# Fitting an antibody to a DUF2922 protein

The target is a DUF2922 domain-containing protein from Clostridiaceae, possibly a single domain of it. Its site spans strands, a helical face and nearby loops. The binder is an antibody Fv.

Target: MNQRLELNFVKTDGAGARISLPNPDTSLEAEAVQNAMEAMIATDVFAPGGVALAAAQSARIVTTEITELDFEV

Starting Fv: VH: QVQLVQSGAEVKKPGSSVKVSCKVSGGSSISYEINWVRQAPGQGLEWMGRIILYRGVTNYAQKFQGRVTITADESTSTAYMELSSLRSEDTAVYYCARPLFSDLSNIWGQGTMVTVSS VL: DIQMTQSPSSLSASVGDRVTITCQASQDNNGFLNWYQHKPGKAPNLLISDVSILGTGVPSRFSGSGSGTHFTFTISSLQPEDIATYYCQHTGSPSGYTFGQGTKLEIK

Backbone model:
Amino acid sequence: MNQRLELNFVKTDGAGARISLPNPDTSLEAEAVQNAMEAMIATDVFAPGGVALAAAQSARIVTTEITELDFEV
Amino acid sequence: QVQLVQSGAEVKKPGSSVKVSCKVSGGSSISYEINWVRQAPGQGLEWMGRIILYRGVTNYAQKFQGRVTITADESTSTAYMELSSLRSEDTAVYYCARPLFSDLSNIWGQGTMVTVSS
Amino acid sequence: DIQMTQSPSSLSASVGDRVTITCQASQDNNGFLNWYQHKPGKAPNLLISDVSILGTGVPSRFSGSGSGTHFTFTISSLQPEDIATYYCQHTGSPSGYTFGQGTKLEIK
């Protein structure tokens, strides 16, 4: 079971940006994630495509399950 | 509960300006972005622009560039949308909206009817 | 700018029917796509964010899917209270948010 945290931002030019983090702590509360995203914006070190982050828009945990099919004889 | 409360309906003459307010009240004090969307009679939803309150960044739809000004007063948690050089086709209901991160939904104001008539 | 084209522009269906609305983006929007329900006299109501994530309190009969430039909104079993105009919305462009032209849904 593979999980990633997808963080959606708006950049200063109005474009969307998505930052994905692997192996998230799934016990995180939404407010804690939001506070972390605001800190990422405030540090001004994240500039996807050369444009700074301006606001947090949404966040989600994406879980991927792979089920191998069993062939019966 | 967080609410967006807009100023009341307005009747305006062509060529004048209107300024609609949108106040955040209730629950959360955190402000992100405030978007402005309108709907003219018989038409769909039309995005006009936004302000990101934390940094004062604005973005405007190309159609409204030069006629719309979006501002904010962080001390009162209020955003404003001013539309100038009004025409009859600017008659619409104007909404403010923002995402509420903690419940993964957008919150919308009640709408402000602006009527432009001679 | 990204243009959003919805199909159909209007739709009539019976209670219990499966309803499907599509939204085509003029270019890949990287999954920055929402679906709104708008009833007369009320503010628009967000149903689905980021292609497929149901909003708070949204019934499970609503769903969204798609990728790239093609997106689908589905009501699995139409209810009388679902009479509304439905909009897709792109949120990831420098031109901000772009709404599709809307789909008016009516009950037969």
């Amino acid at each position: 079971m593979n999980q990633r945290l997808e963080l959606n931002f708006v950049k200063t030019d109005g474009a969307g940006a998505r930052i994905s983090l692997p192996n998230p702590d799934t016990s995180l509360e939404a407010e804690a994630v939001q506070n972390a995203m605001e800190a990422m914006i405030a540090t001004d070190v994240f500039a996807p495509g050369g444009v700074a982050l301006a606001a947090a828009q949404s966040a989600r945990i994406v879980t991927t399950e792979i089920t191998e099919l069993d062939f019966e004889v | 509960q967080v609410q967006l409360v807009q100023s009341g309906a307005e009747v305006k003459k062509p060529g004048s300006s209107v300024k609609v307010s949108c106040k955040v009240s209730g629950g959360s004090s955190i402000s992100y972005e405030i978007n402005w969307v309108r709907q003219a009679p018989g038409q769909g939803l039309e995005w006009m622009g936004r302000i990101i309150l934390y940094r004062g960044v604005t973005n405007y739809a190309q159609k409204f560039q030069g006629r719309v000004t979006i501002t904010a007063d962080e001390s009162t948690s209020t955003a404003y949308m001013e539309l100038s050089s009004l025409r009859s086709e600017d008659t619409a209901v104007y909404y403010c909206a923002r995402p509420l991160f903690s419940d993964l939904s957008n919150i919308w104001g009640q709408g402000t009817m602006v009527t432009v008539s001679s | 700018d990204i243009q959003m084209t919805q199909s159909p522009s209007s739709l009539s269906a019976s209670v219990g029917d499966r309803v499907t609305i599509t939204c085509q983006a003029s270019q890949d929007n990287n999954g920055f796509l929402n679906w709104y329900q708008h009833k007369p006299g009320k503010a628009p109501n967000l149903l689905i964010s980021d292609v497929s994530i149901l909003g708070t309190g949204v019934p499970s009969r609503f769903s969204g899917s798609g990728s790239g430039t093609h997106f689908t909104f589905t009501i699995s079993s139409l209810q009388p209270e679902d009479i509304a105009t439905y909009y897709c919305q792109h949120t990831g462009s420098p031109s901000g948010y772009t709404f599709g032209q809307g789909t008016k849904l009516e009950i037969k």

Every structure and binding outcome here is computed, and none is measured. Residues are numbered sequentially along each chain. Each design makes swaps in the incumbent, the best design so far, and is compared with it.

## Heavy CDR3 and the light loops

The starting Fv has no reliably modelled position on the target. What happens with heavy F101I, light F32W and light P94K?

Prediction: The design binds better and becomes the incumbent, carrying all three swaps forward. Heavy I101 nestles between target helix residues Q34 and M37 and strand residues A56 to A59. Light W32 covers target N8 and G16 to R18, while light K94 forms a salt bridge with target D13. This design alone cannot apportion the credit.

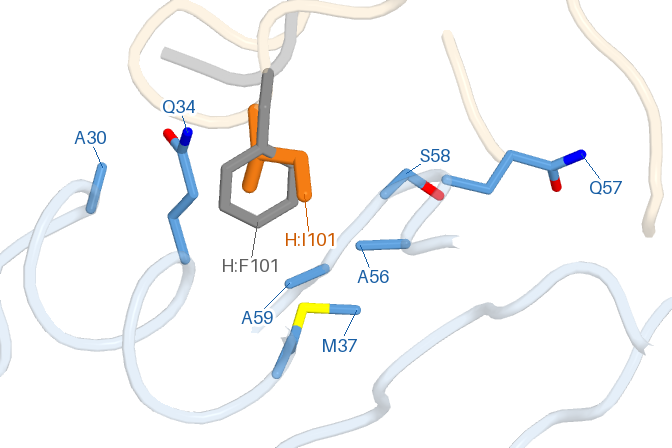
Heavy F101I near target Q34, M37 and A56 to A59, with the old side chain gray, the new one orange and the target blue. Only one of the repeated predictions is pictured each time, with dashes for its possible hydrogen bonds; the text goes by what most predictions agree on, which may be fewer bonds.

What does the reversal light W32F do alone?

Prediction: Binding is weaker, and the placement becomes uncertain. Tryptophan's larger double ring probably covers the flat patch around target G16 and A17 more fully than phenylalanine can.

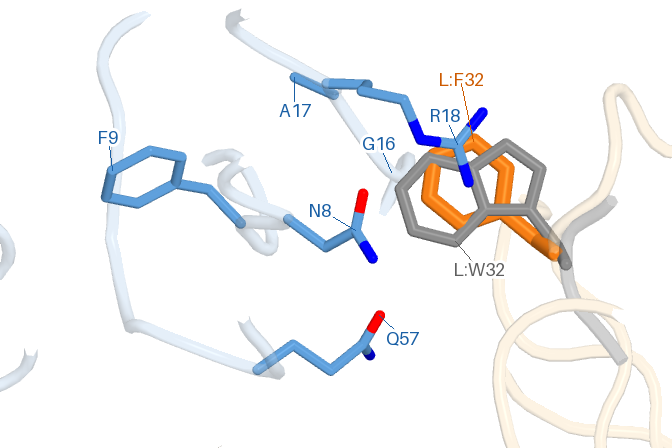
Light W32F beside target N8, G16, A17 and R18.

## The CDR2 loops and their neighbors

How do heavy Y54L, heavy N59A and light Y97D fare?

Prediction: They destabilize the complex, leaving no dependable pose. In the incumbent, heavy Y54 rests on target I41, heavy N59 grazes target D13 and G14, and light Y97 hydrogen-bonds to target Q57. Any of these contacts could matter.

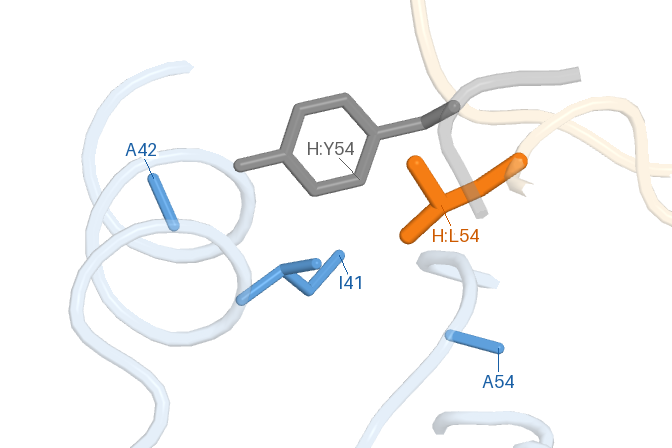
Heavy Y54L near target I41, A42 and A54.

What about heavy E33V, light D50S and light K94H?

Prediction: The design binds far worse and has no clear placement. Heavy E33 only skims the incumbent's interface, but light D50 hydrogen-bonds to target N8 and lies against target R60. Serine removes that acid, and mostly neutral histidine is a poor substitute in light K94's salt bridge, so lost charges may contribute.

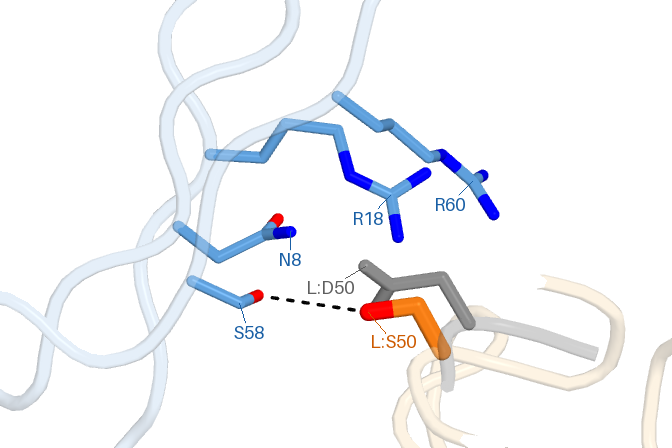
Light D50S among target N8, R18, S58 and R60.

What follows from heavy S31G, I52R and R55N?

Prediction: Binding is much weaker, with the pose unresolved. Heavy S31 makes only glancing contact in the incumbent. Heavy I52 sits on target V10, A54 and A55, a nonpolar patch that seems ill suited to arginine. Heavy R55 pairs with target D44 and bonds to the target L53 backbone, a role that short, neutral asparagine is unlikely to fill.

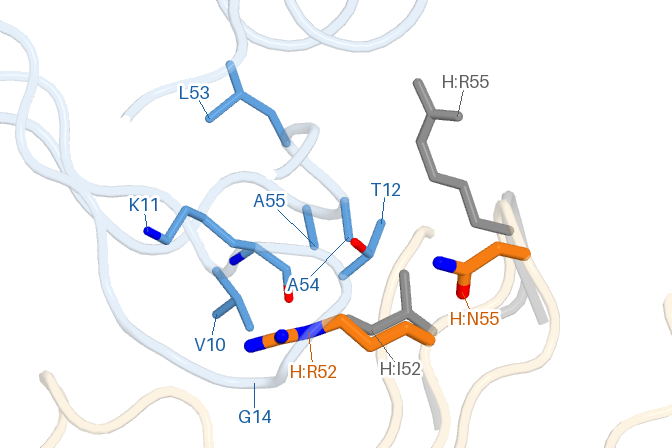
Heavy I52R and R55N, laid onto the earlier design's pose, near target V10, T12 and L53 to A55.

## Around the CDR3 loops

Where do heavy I101F, light K94P and light Y97K lead?

Prediction: Binding is about the same, so the incumbent stays. Heavy F101 fills much the same hollow as isoleucine, light P94 gives up the salt bridge, and light K97 only brushes target Q57. Heavy Y32 loses its bond to target Q34, and light D50 its packing against target R60. New hydrogen bonds, from heavy S29 to target E38 and heavy N59 to the target D13 backbone, may compensate.

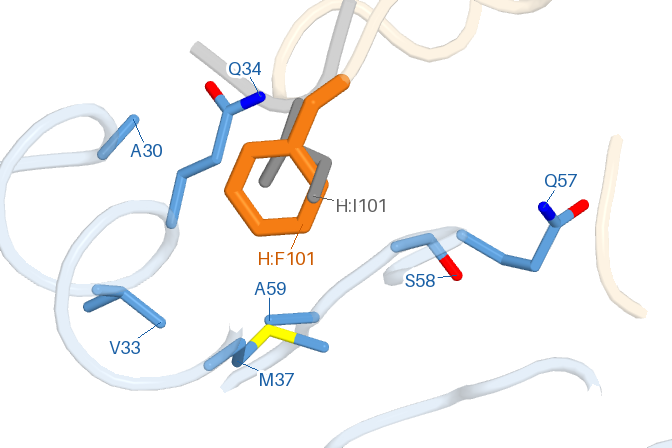
Heavy I101F beside target V33, Q34, M37 and Q57 to A59.

How does the complex respond to heavy I52L with light S93Y?

Prediction: It is destabilized, and no trustworthy pose emerges. Leucine branches differently from isoleucine and may fit target V10, A54 and A55 less well. Alternatively, tyrosine may crowd target G14 and A15, which light S93 just reaches.

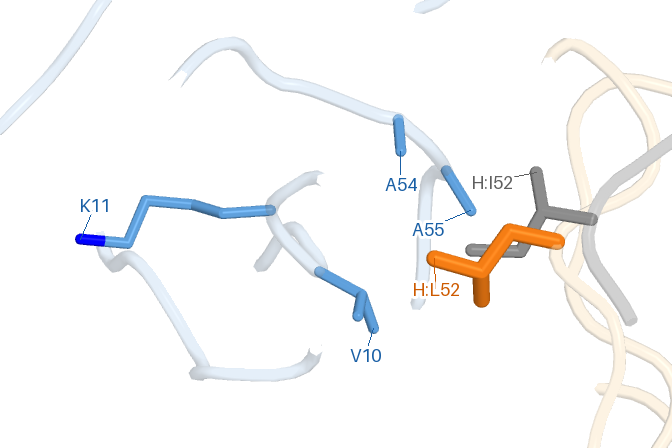
Heavy I52L beside target V10, A54 and A55.

What comes of heavy E33R, heavy I101G and light S93L?

Prediction: The design binds far more weakly and cannot be placed with confidence. Glycine removes the side chain that fills the hollow beside target M37, a plausible cost. The other swaps reverse a charge near target Q57 and add bulk near target A15, so the cause remains open.

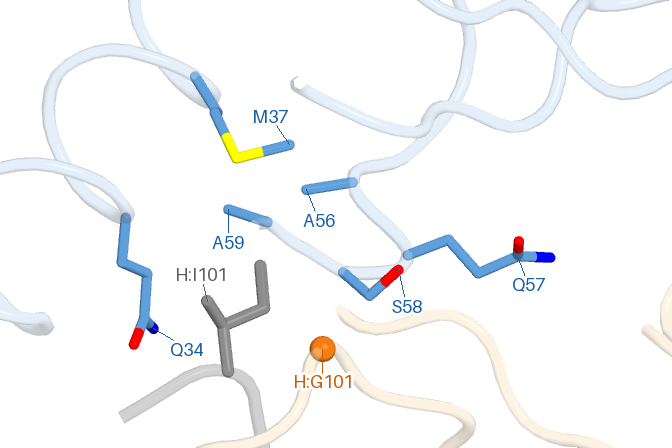
Heavy I101G, laid onto the earlier design's pose, near target Q34, M37 and A56 to A59.

## Along the target's strands

What does light I53T change?

Prediction: This design binds more tightly and is the new incumbent, so light T53 carries forward. Isoleucine merely leans against target R60, whereas threonine hydrogen-bonds to it. A small hydroxyl side chain appears to suit this charged neighbor better.

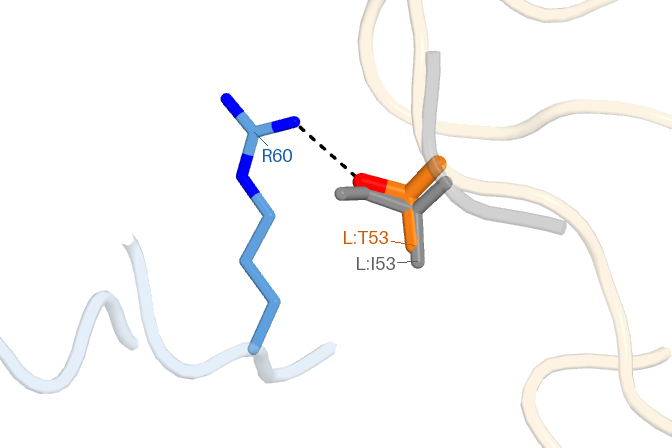
Light I53T beside target R60.

How do light G31K, G92L and Y97L compare?

Prediction: Together they bind worse. Light K31 gains a backbone bond to target R18, and new bonds join heavy E33 to target Q57 and light S93 to target G14. However, light L92 loses glycine's backbone pairing with target G16, light L97 loses hold of target Q57, and light D50 drops its backbone bond to target R60. The losses apparently outweigh the gains.

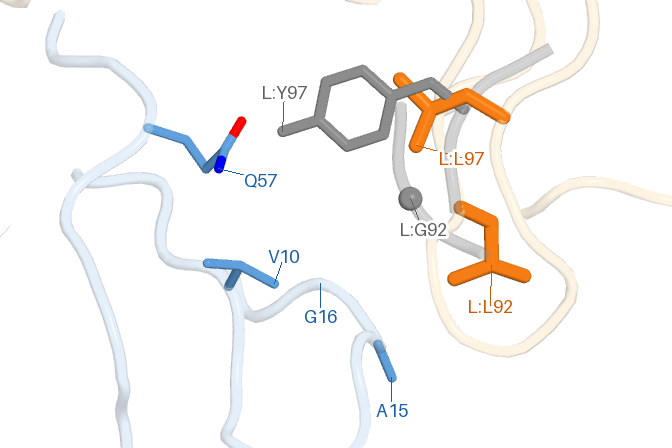
Light G92L and Y97L near target V10, A15, G16 and Q57.

What is the effect of heavy S102T?

Prediction: Binding is essentially unchanged, and serine stays. It grazes target A30 and Q34, while threonine settles against target A30 and E31. The extra methyl group makes contact without evident benefit.

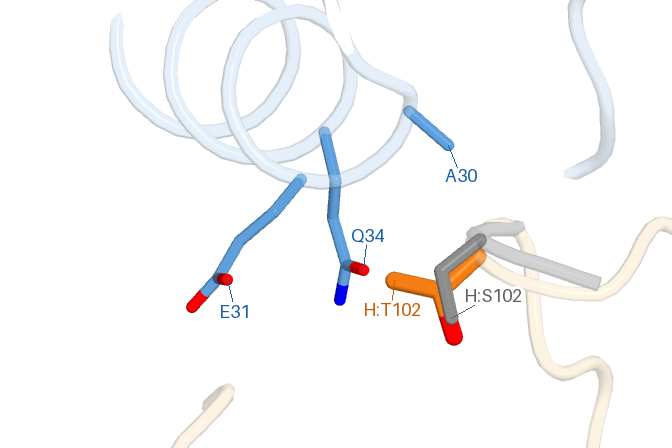
Heavy S102T near target A30, E31 and Q34.

And light Y97T by itself?

Prediction: The swap weakens binding. Threonine keeps a hydroxyl but makes no lasting target contact, probably because it lacks tyrosine's reach to target Q57. The earlier tie with lysine here suggests that other changes can offset losing this bond.

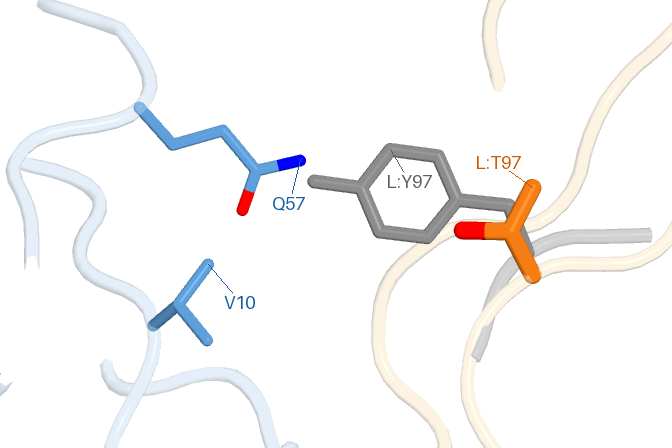
Light Y97T near target V10 and Q57.

What happens when light D50I accompanies light S52D?

Prediction: The pair destabilizes the complex. Light D52 turns a faint contact with target R60 into a salt bridge. Light I50 retains its packing and backbone bond to that arginine, but loses the incumbent's hydrogen bonds to target N8 and S58. The new bridge seemingly cannot repay them.

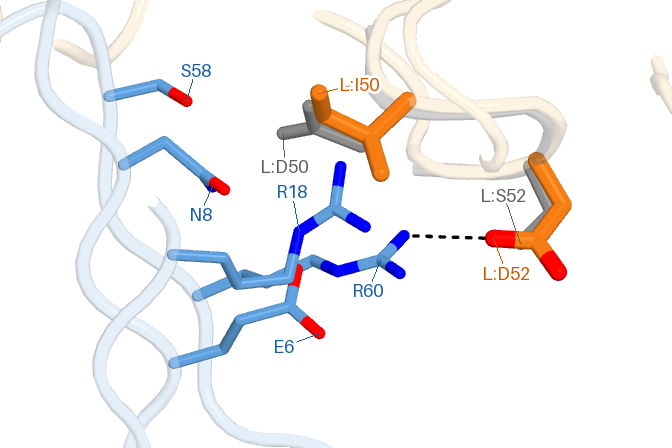
Light D50I and S52D among target E6, N8, R18, S58 and R60.

How does heavy P99E fare?

Prediction: It binds worse. Proline lightly touches target A56 and Q57, and glutamate only the latter, so the contacts explain little. Proline's rigidity may help shape the loop.

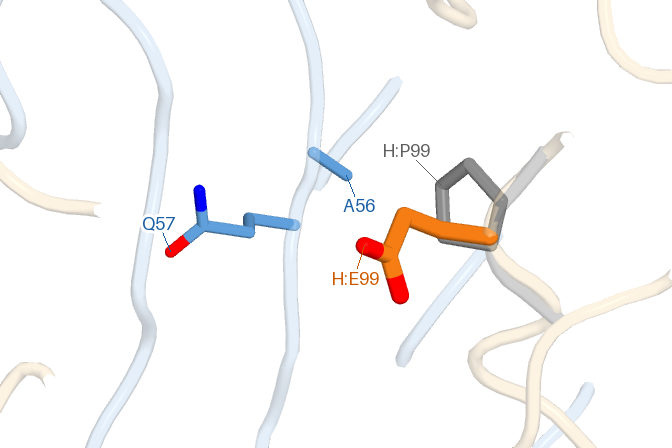
Heavy P99E beside target A56 and Q57.

What about heavy S31G, light D50E and light S93V?

Prediction: The complex is greatly destabilized, with no settled pose. Glycine could loosen the backbone pairing that heavy S31 now has with target A56. Glutamate keeps the charge of light D50 but may overshoot target N8 and S58, while valine adds bulk beside target G14 and A15. Their separate effects are unknown.

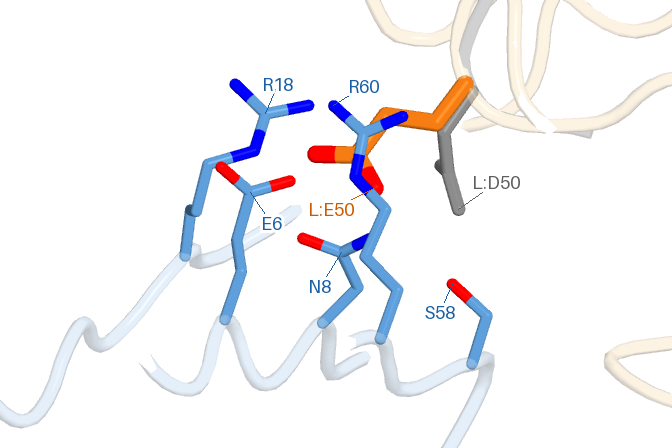
Light D50E, laid onto the earlier design's pose, near target E6, N8, R18, S58 and R60.

## Heavy CDR2 and CDR3

What do heavy Y54M and L104N do?

Prediction: The design binds far more tightly, and both swaps are kept. Flexible heavy M54 lies against target A42, whereas tyrosine rested on target I41. Heavy N104 hydrogen-bonds to the backbone of target A59, which leucine scarcely touched. An amide suits exposed backbone, though either swap could drive the gain.

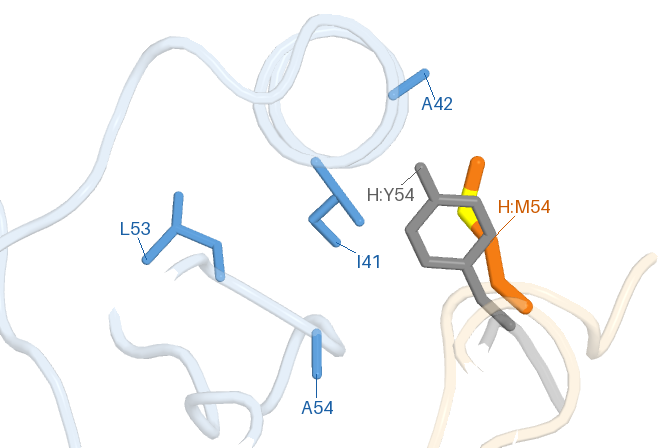
Heavy Y54M near target I41, A42, L53 and A54.

## What this target wants from a binder

That last design is the overall best. It is predicted to bind far better than the start, with moderate confidence in its modelled interface.

Final Fv: VH: QVQLVQSGAEVKKPGSSVKVSCKVSGGSSISYEINWVRQAPGQGLEWMGRIILMRGVTNYAQKFQGRVTITADESTSTAYMELSSLRSEDTAVYYCARPLISDNSNIWGQGTMVTVSS VL: DIQMTQSPSSLSASVGDRVTITCQASQDNNGWLNWYQHKPGKAPNLLISDVSTLGTGVPSRFSGSGSGTHFTFTISSLQPEDIATYYCQHTGSKSGYTFGQGTKLEIK

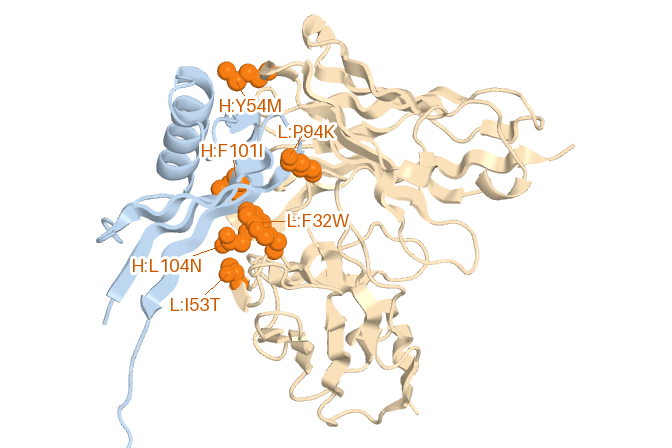
The final complex, with the target pale blue, the binder pale orange and side chains that differ from the start as orange spheres.

Single swaps give the clearest lessons. The predictions favor a broad ring at light W32 over target G16 and A17, a small polar side chain at light T53 beside target R60, and long-reaching light Y97 for target Q57. They also prefer proline to glutamate at heavy 99.

With less certainty, combined swaps favor nonpolar bulk at heavy 101, heavy I52 on the target V10 patch, and heavy M54 together with N104. They support keeping heavy R55 for target D44, light D50 for target N8 and S58, and heavy S31 and light G92 for backbone pairing. The salt bridge from light K94 appears replaceable.

The predictions discourage shrinking light W32 or Y97, emptying heavy 101, enlarging light S93, and trading away light D50's hydrogen bonds for a salt bridge nearby.